The target is Protein C10, a bacterial protein, or possibly a single domain of it. Its site combines helices, strands and proline-containing loops, with nonpolar patches set among charged side chains. The binder is an antibody Fv.

Target sequence: MSHSTNYRTTLITVAANCTAPLSAPPAKPGTVARMQYEMLLARPCELTSDELLRAVERARKGADAAARLFDKPQACLRASPLVKQYGFGLHHDAEARVALVPVECDDYARLLADPDVRKRPGMRSSRN

Starting design: VH: EVTLKESGPALVKPTQTLTLTCTFSGFSLSTNGMEVGWIRQPPGKALEWLANIGWLDKKVYNPSLKNRLTISKDTSKNQVVLTMTNMDPVDTATYYCARAIAGVLLVWGQGTMVTVSS VL: DIQMTQSPSSLSASVGDRVTITCLASEDIRVSLAWYQQKPGKAPKLLIYAADILQSGVPSRFSGSGSGTDYTLTISSLQPEDFATYYCQQFKSTSLTFGGGTKVEIK

In silico complex, binder last:
Amino acid sequence: MSHSTNYRTTLITVAANCTAPLSAPPAKPGTVARMQYEMLLARPCELTSDELLRAVERARKGADAAARLFDKPQACLRASPLVKQYGFGLHHDAEARVALVPVECDDYARLLADPDVRKRPGMRSSRN
Amino acid sequence: EVTLKESGPALVKPTQTLTLTCTFSGFSLSTNGMEVGWIRQPPGKALEWLANIGWLDKKVYNPSLKNRLTISKDTSKNQVVLTMTNMDPVDTATYYCARAIAGVLLVWGQGTMVTVSS
Amino acid sequence: DIQMTQSPSSLSASVGDRVTITCLASEDIRVSLAWYQQKPGKAPKLLIYAADILQSGVPSRFSGSGSGTDYTLTISSLQPEDFATYYCQQFKSTSLTFGGGTKVEIK
Repeated sequence: MSHSTNYRTTLITVAANCTAPLSAPPAKPGTVARMQYEMLLARPCELTSDELLRAVERARKGADAAARLFDKPQACLRASPLVKQYGFGLHHDAEARVALVPVECDDYARLLADPDVRKRPGMRSSRN
Repeated sequence: EVTLKESGPALVKPTQTLTLTCTFSGFSLSTNGMEVGWIRQPPGKALEWLANIGWLDKKVYNPSLKNRLTISKDTSKNQVVLTMTNMDPVDTATYYCARAIAGVLLVWGQGTMVTVSS
Repeated sequence: DIQMTQSPSSLSASVGDRVTITCLASEDIRVSLAWYQQKPGKAPKLLIYAADILQSGVPSRFSGSGSGTDYTLTISSLQPEDFATYYCQQFKSTSLTFGGGTKVEIK
């Protein structure tokens, strides 16, 4: 049984309670946020959500954990700290490949206004 | 493999308009998140950013030069074009294009030297 | 514009030395900083982004650190091939700016 977190032609928007006025790189090494940022910057539009989550799992817990990751449902990127705390939207293209879209970038506003792009809000941070 | 190459005239007279073309391979500007930027470097001096263009045709210009710069793209040809009006000898520099993502200039072209003189 | 002040403007060091280059931003740039290496006659090459993330293929003797306005590039054991000019660049703003550069000479 396989489970997928992939979206197609979808912008995951910055969470409603995200207080960051601009995007910022996650500063703390080894965190989920930092690894997701690093992988999306190094391999832009090469990774689907499922592939990104597996790559982070492999880096944090090893190959066996990564191989089993989707034996159970996983939280999608609406739960990512990037959308919750760091001011990045996450755009999924028609092939489900993911790119960072800083909230201050005009491209974010254009995607938000584009009726052909589905919007899914980032999950709110528990701190608010 | 990502590569970028700048092309255009090596010599431009004062007041003329410079047109530079960046031809790239290994990525497409139709891909989400992708940008191409232009940077220049006068001989012996520091790097100066000029402009970026993104996959949704977002254009950002160096504020000190914005009235002289126009950036455009032809995604089907994998090309980005920069024009700079009213060239002056102080604009003599090596001009680079680069693949950019979220403000980081990941891969640079080799650069092309442009001399502005009579 | 966010101004980037880089120091020193030049330095000489011996092979094996620890070298430190600093970059001061005119405002908090929230680790939105990259470092580039430029060898004579060549295009710049990305070394580090987000203050401390090493680009693929960059030797581990290079490291970055800092937060807020103060950032540092360190070469832990200088090698002959590290003769180059180093530039910092902020990307907090969509209007990108570079530091003035630091020329490193091997002596």

Every structure and binding effect described here is predicted by computation, not measured. Numbering is sequential along each chain. Each mutant is made from, and compared with, the working design, the best variant up to that point.

## Heavy-chain N32Y

The CDR-H1 mutant N32Y ranks far worse than the starting design and is set aside. The asparagine lies against target C45, H91 and A99 and hydrogen-bonds to H91, including its backbone. With tyrosine, no reliable complex emerges, plausibly because the ring is too large for this space.

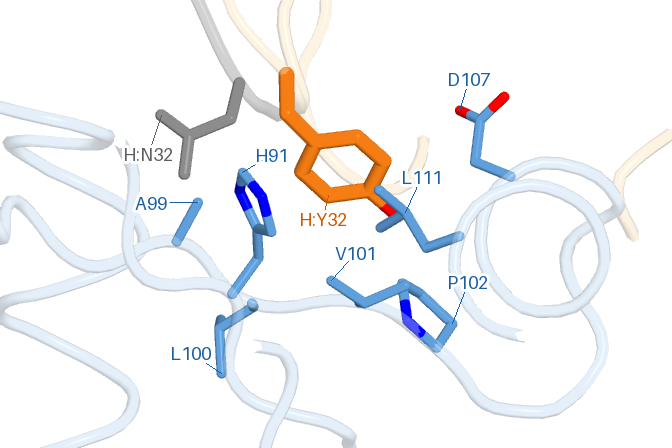
Heavy-chain N32Y, with the old side chain in gray, the new one in orange and target residues, including H91, A99 and V101, in blue. Dashes in these pictures mark polar contacts in a single prediction; the discussion ignores those that don't recur across predictions.

## Heavy-chain L56D

Predicted affinity decreases sharply with L56D in CDR-H2, so leucine stays. It contacts target D107, R110 and L111, and its backbone hydrogen-bonds to R110. The mutant cannot be placed with confidence. Aspartate probably gives up nonpolar contact while bringing a negative charge close to target D107.

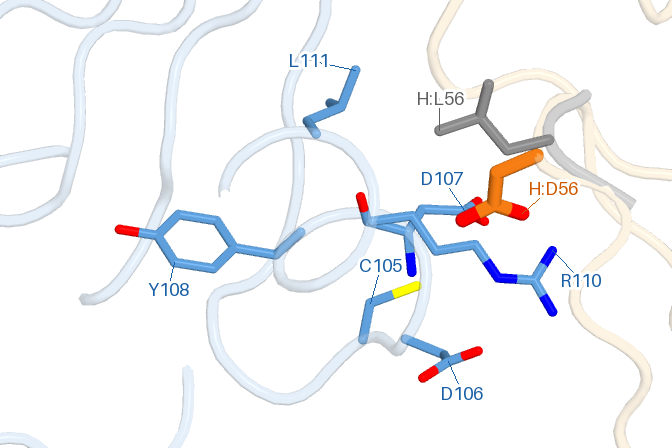
Heavy-chain L56D, laid onto the earlier design's pose, beside target D107, R110 and L111.

## Light-chain S32N

S32N, in CDR-L1, is predicted to weaken binding greatly and is not kept. The serine only grazes target P25, and the asparagine mutant has no dependable binding geometry. Losing so faint a contact hardly explains the result; there may be little room for a larger residue.

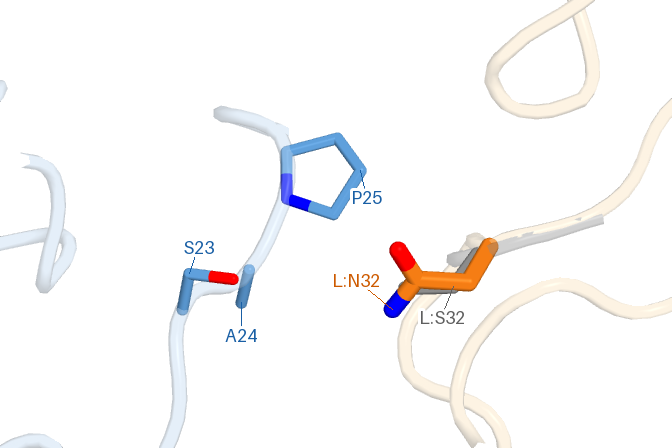
Light-chain S32N with target S23, A24 and P25.

## Heavy-chain N32S

The CDR-H1 mutant N32S outperforms the starting design by a wide margin in silico and becomes the working design. Serine keeps a hydrogen bond and close contact with target H91, while giving up the contacts with C45 and A99 and the bond to the H91 backbone. These losses do not themselves explain a gain. Taken with the tyrosine result, they suggest a tight position where a small polar group reaches H91 with less strain.

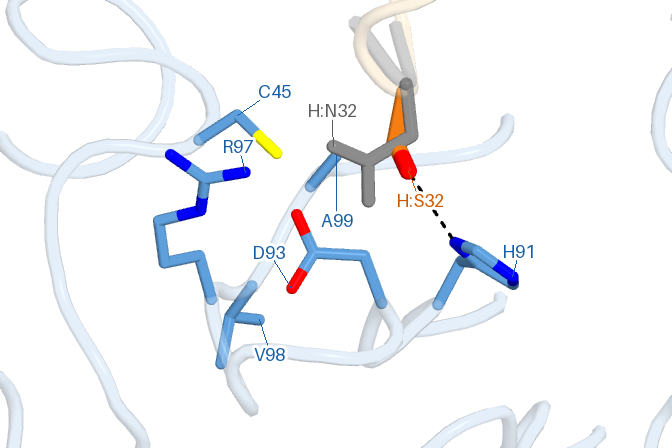
Heavy-chain N32S near target C45, H91, D93 and A99.

## Heavy-chain V104E

With V104E in CDR-H3, predicted affinity is much lower, and valine is retained. It rests against target L41, a nonpolar side chain on a helix. The glutamate mutant yields no trustworthy arrangement, consistent with the cost of stripping water from a carboxylate beside a leucine that cannot compensate its charge.

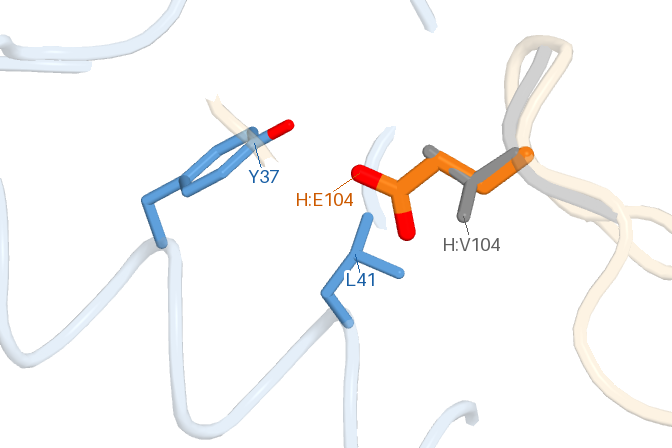
Heavy-chain V104E, superimposed on the earlier design's pose, with target Y37 and L41.

## Heavy-chain W55F

The CDR-H2 mutant W55F ranks worse and is dropped. In the working design, tryptophan touches target H91 and L111 and hydrogen-bonds to D107. Phenylalanine contacts D107 and L111, but loses both H91 and the hydrogen bond. Its shorter reach and lack of a ring NH could each contribute.

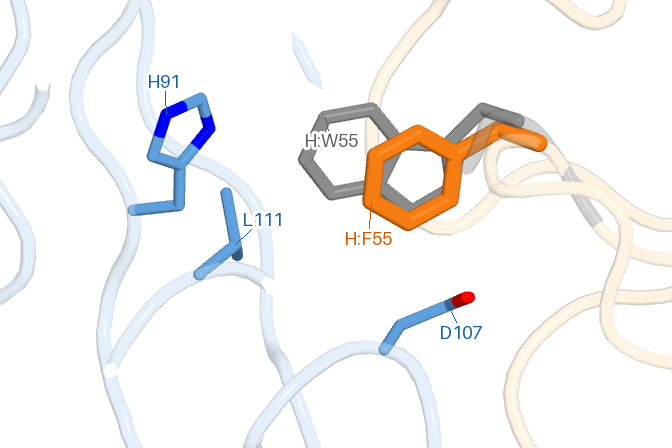
Heavy-chain W55F among target H91, D107 and L111.

## Light-chain F91V

F91V, in CDR-L3, underperforms severely in silico, leaving the working design unchanged. Phenylalanine meets target P25, and aromatic rings generally pair well with proline. No credible pose is found with valine, which may be too short to supply that contact.

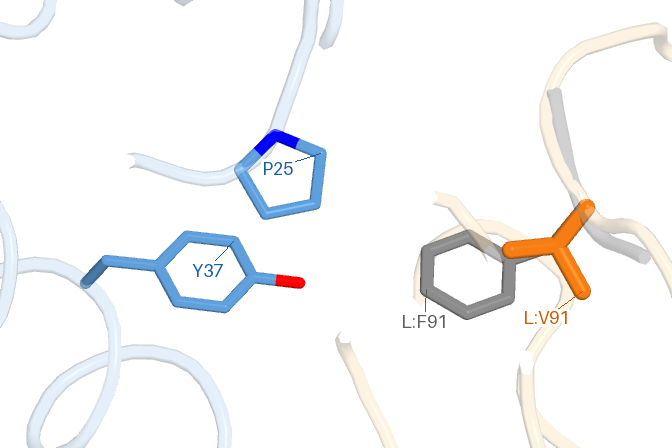
Light-chain F91V with target P25 and Y37.

## Light-chain F91L

At the same position, F91L ranks far worse than the working design, so phenylalanine remains. Replacing the ring that meets target P25 again leaves the complex uncertain. Leucine is larger than valine and also nonpolar, so the two mutants suggest a need for aromatic shape or reach beyond hydrophobicity alone.

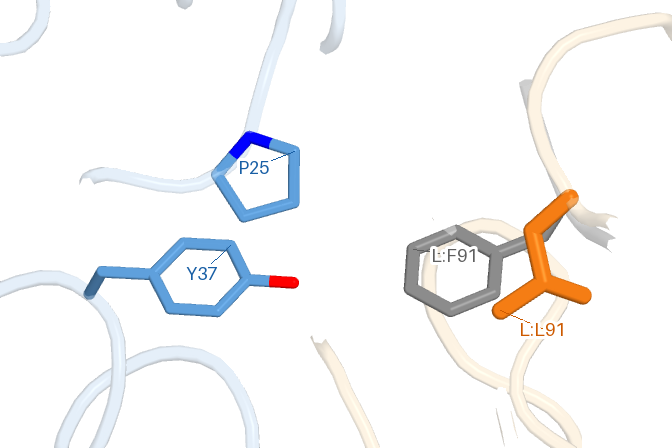
Light-chain F91L beside target P25 and Y37.

## Light-chain D52W

The CDR-L2 mutation D52W is predicted to weaken binding substantially and is discarded. Aspartate forms a salt bridge with target R34, whereas the tryptophan mutant has no well-defined placement. Loss of the charge pair is a likely cause, although this mutant cannot separate it from the added bulk.

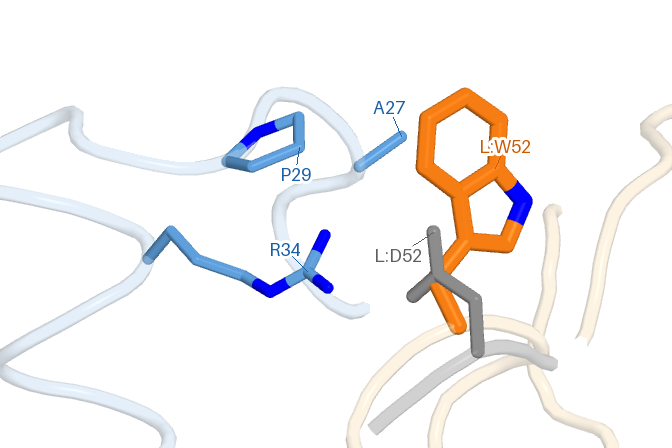
Light-chain D52W near target A27, P29 and R34.

## Heavy-chain I101V

Predicted affinity increases with I101V in CDR-H3, and the mutation joins heavy-chain N32S in the working design. Valine contacts target L41 and P44, just as isoleucine does. Elsewhere, heavy-chain S32 loses its packing against target H91. The contacts do not account for the improvement, though the smaller side chain may fit the same patch more comfortably.

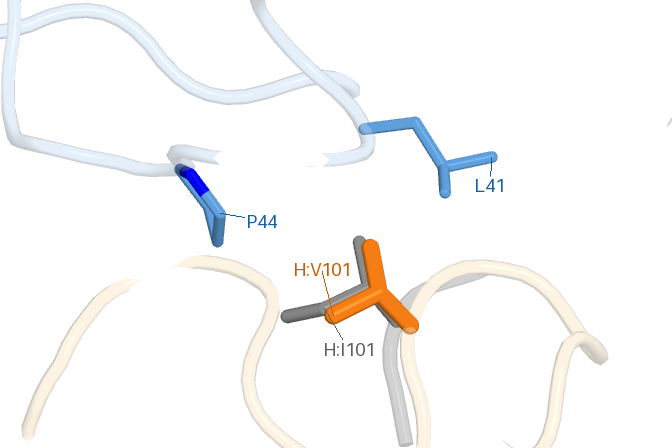
Heavy-chain I101V with target L41 and P44.

## Heavy-chain L106P

L106P, in CDR-H3, leaves predicted affinity about the same and is not carried forward. Leucine only brushes target L41 in the working design, and proline makes no persistent target contact. The position appears peripheral enough to tolerate even proline's restricted backbone.

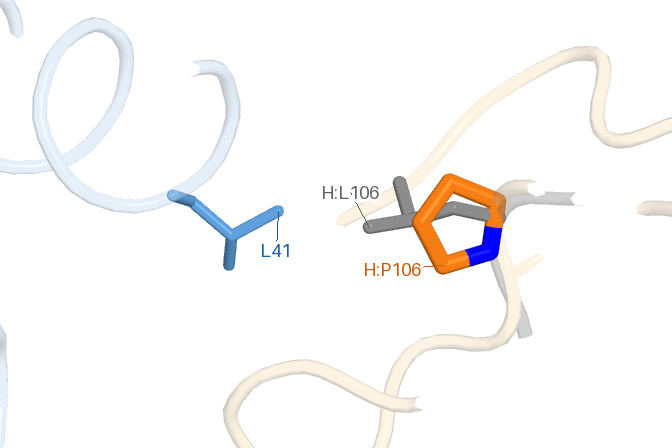
Heavy-chain L106P and target L41.

## Light-chain S32T

The CDR-L1 mutant S32T has a far lower predicted affinity, so serine is kept. Threonine turns a glancing touch on target P25 into a fuller contact, which does not explain the decline. Both threonine and asparagine are larger than serine, and their shared outcome suggests that extra volume here disturbs the surrounding fit.

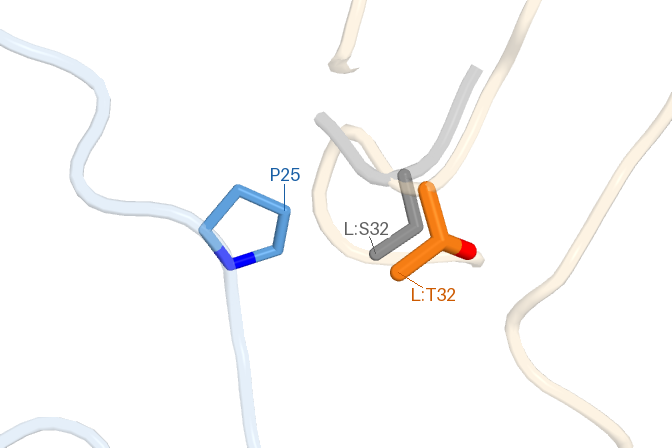
Light-chain S32T next to target P25.

## Heavy-chain K58S

K58S, in CDR-H2, is predicted to strengthen binding greatly and enters the working design. Lysine lies along target C105 and D106 without forming a salt bridge. Serine loses C105, keeps D106 and hydrogen-bonds to D107 through both backbone and side chain. Elsewhere, heavy-chain S32 regains its packing against target H91, and heavy-chain D57 recovers a backbone hydrogen bond to target R110 seen in the starting design. A short hydroxyl side chain seems to seat this loop better than a long, flexible cation, even beside acidic residues.

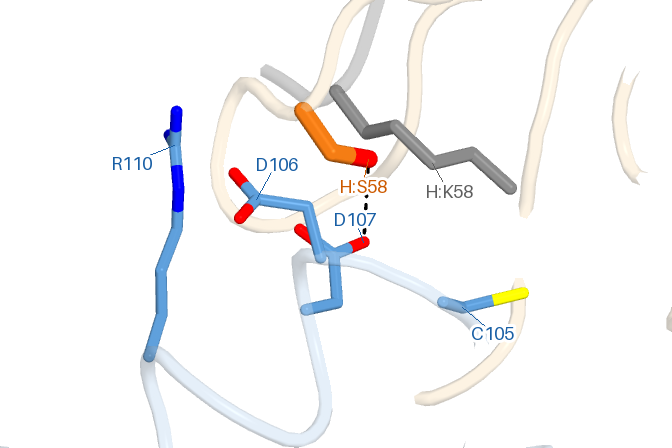
Heavy-chain K58S with target C105, D106, D107 and R110.

## Light-chain V31L

The CDR-L1 mutant V31L ranks about level with the working design and is not adopted. Valine touches target P25 and A27, while leucine retains only A27. This position's contact with P25 therefore seems dispensable, at least when the replacement is also aliphatic.

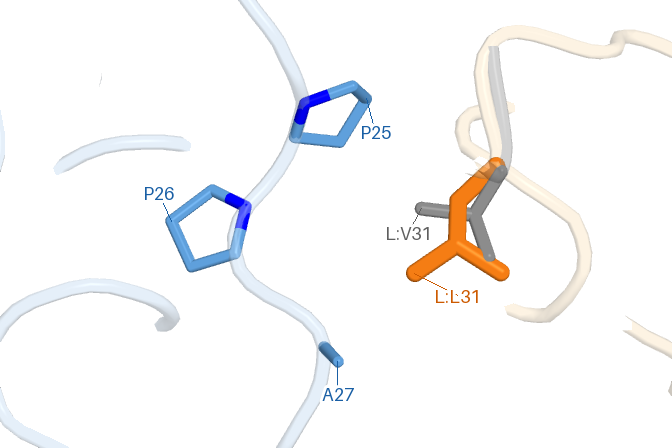
Light-chain V31L alongside target P25, P26 and A27.

## The resulting design

The best design of the series carries heavy-chain N32S/K58S/I101V with an unchanged light chain. It ranks far better than the starting design, and its interface is predicted with confidence.

Final design: VH: EVTLKESGPALVKPTQTLTLTCTFSGFSLSTSGMEVGWIRQPPGKALEWLANIGWLDSKVYNPSLKNRLTISKDTSKNQVVLTMTNMDPVDTATYYCARAVAGVLLVWGQGTMVTVSS VL: DIQMTQSPSSLSASVGDRVTITCLASEDIRVSLAWYQQKPGKAPKLLIYAADILQSGVPSRFSGSGSGTDYTLTISSLQPEDFATYYCQQFKSTSLTFGGGTKVEIK

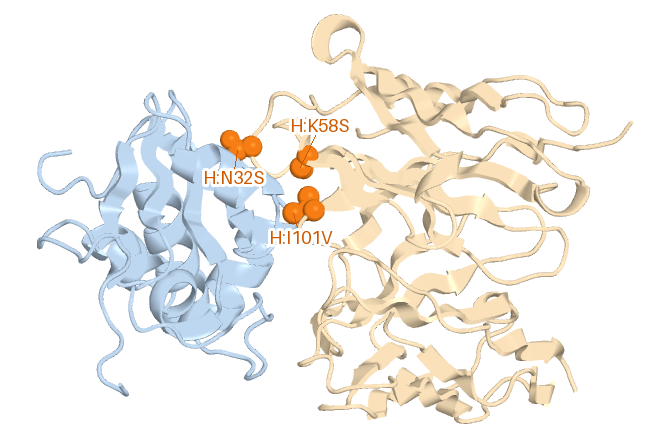
The whole final complex, with the target in pale blue, the binder in pale orange and the side chains of heavy-chain N32S/K58S/I101V as orange spheres.

## What the target wants from a binder

The predictions favor small hydrogen-bonding side chains at two polar spots: heavy-chain S32 against target H91, and heavy-chain S58 against target D106 and D107. Along the helix bearing target D107, R110 and L111, they favor large nonpolar surfaces. Heavy-chain W55 is preferred to phenylalanine, although its hydrogen bond to D107 is absent from the final model, and heavy-chain L56 is strongly preferred to aspartate.

At the patch formed by target L41 and P44, the models prefer compact aliphatic residues, supplied by heavy-chain V101 and V104. From the light chain they favor aromatic F91 against target P25, a small serine at position 32 nearby, and acidic D52 opposite target R34. Light-chain Y49, A50 and I53 also cover the helix around target Y37, but no mutant tests them.

The predictions argue against bulk at position 32 of either chain, carboxylates at heavy-chain 56 and 104, aliphatic replacements for light-chain F91, and exchanging light-chain D52 for a large neutral ring. Heavy-chain 106 and light-chain 31 tolerate the mutations tried, without benefit. Across this site, a side chain's size and chemistry appear to be better guides to predicted affinity than how much of the target it touches.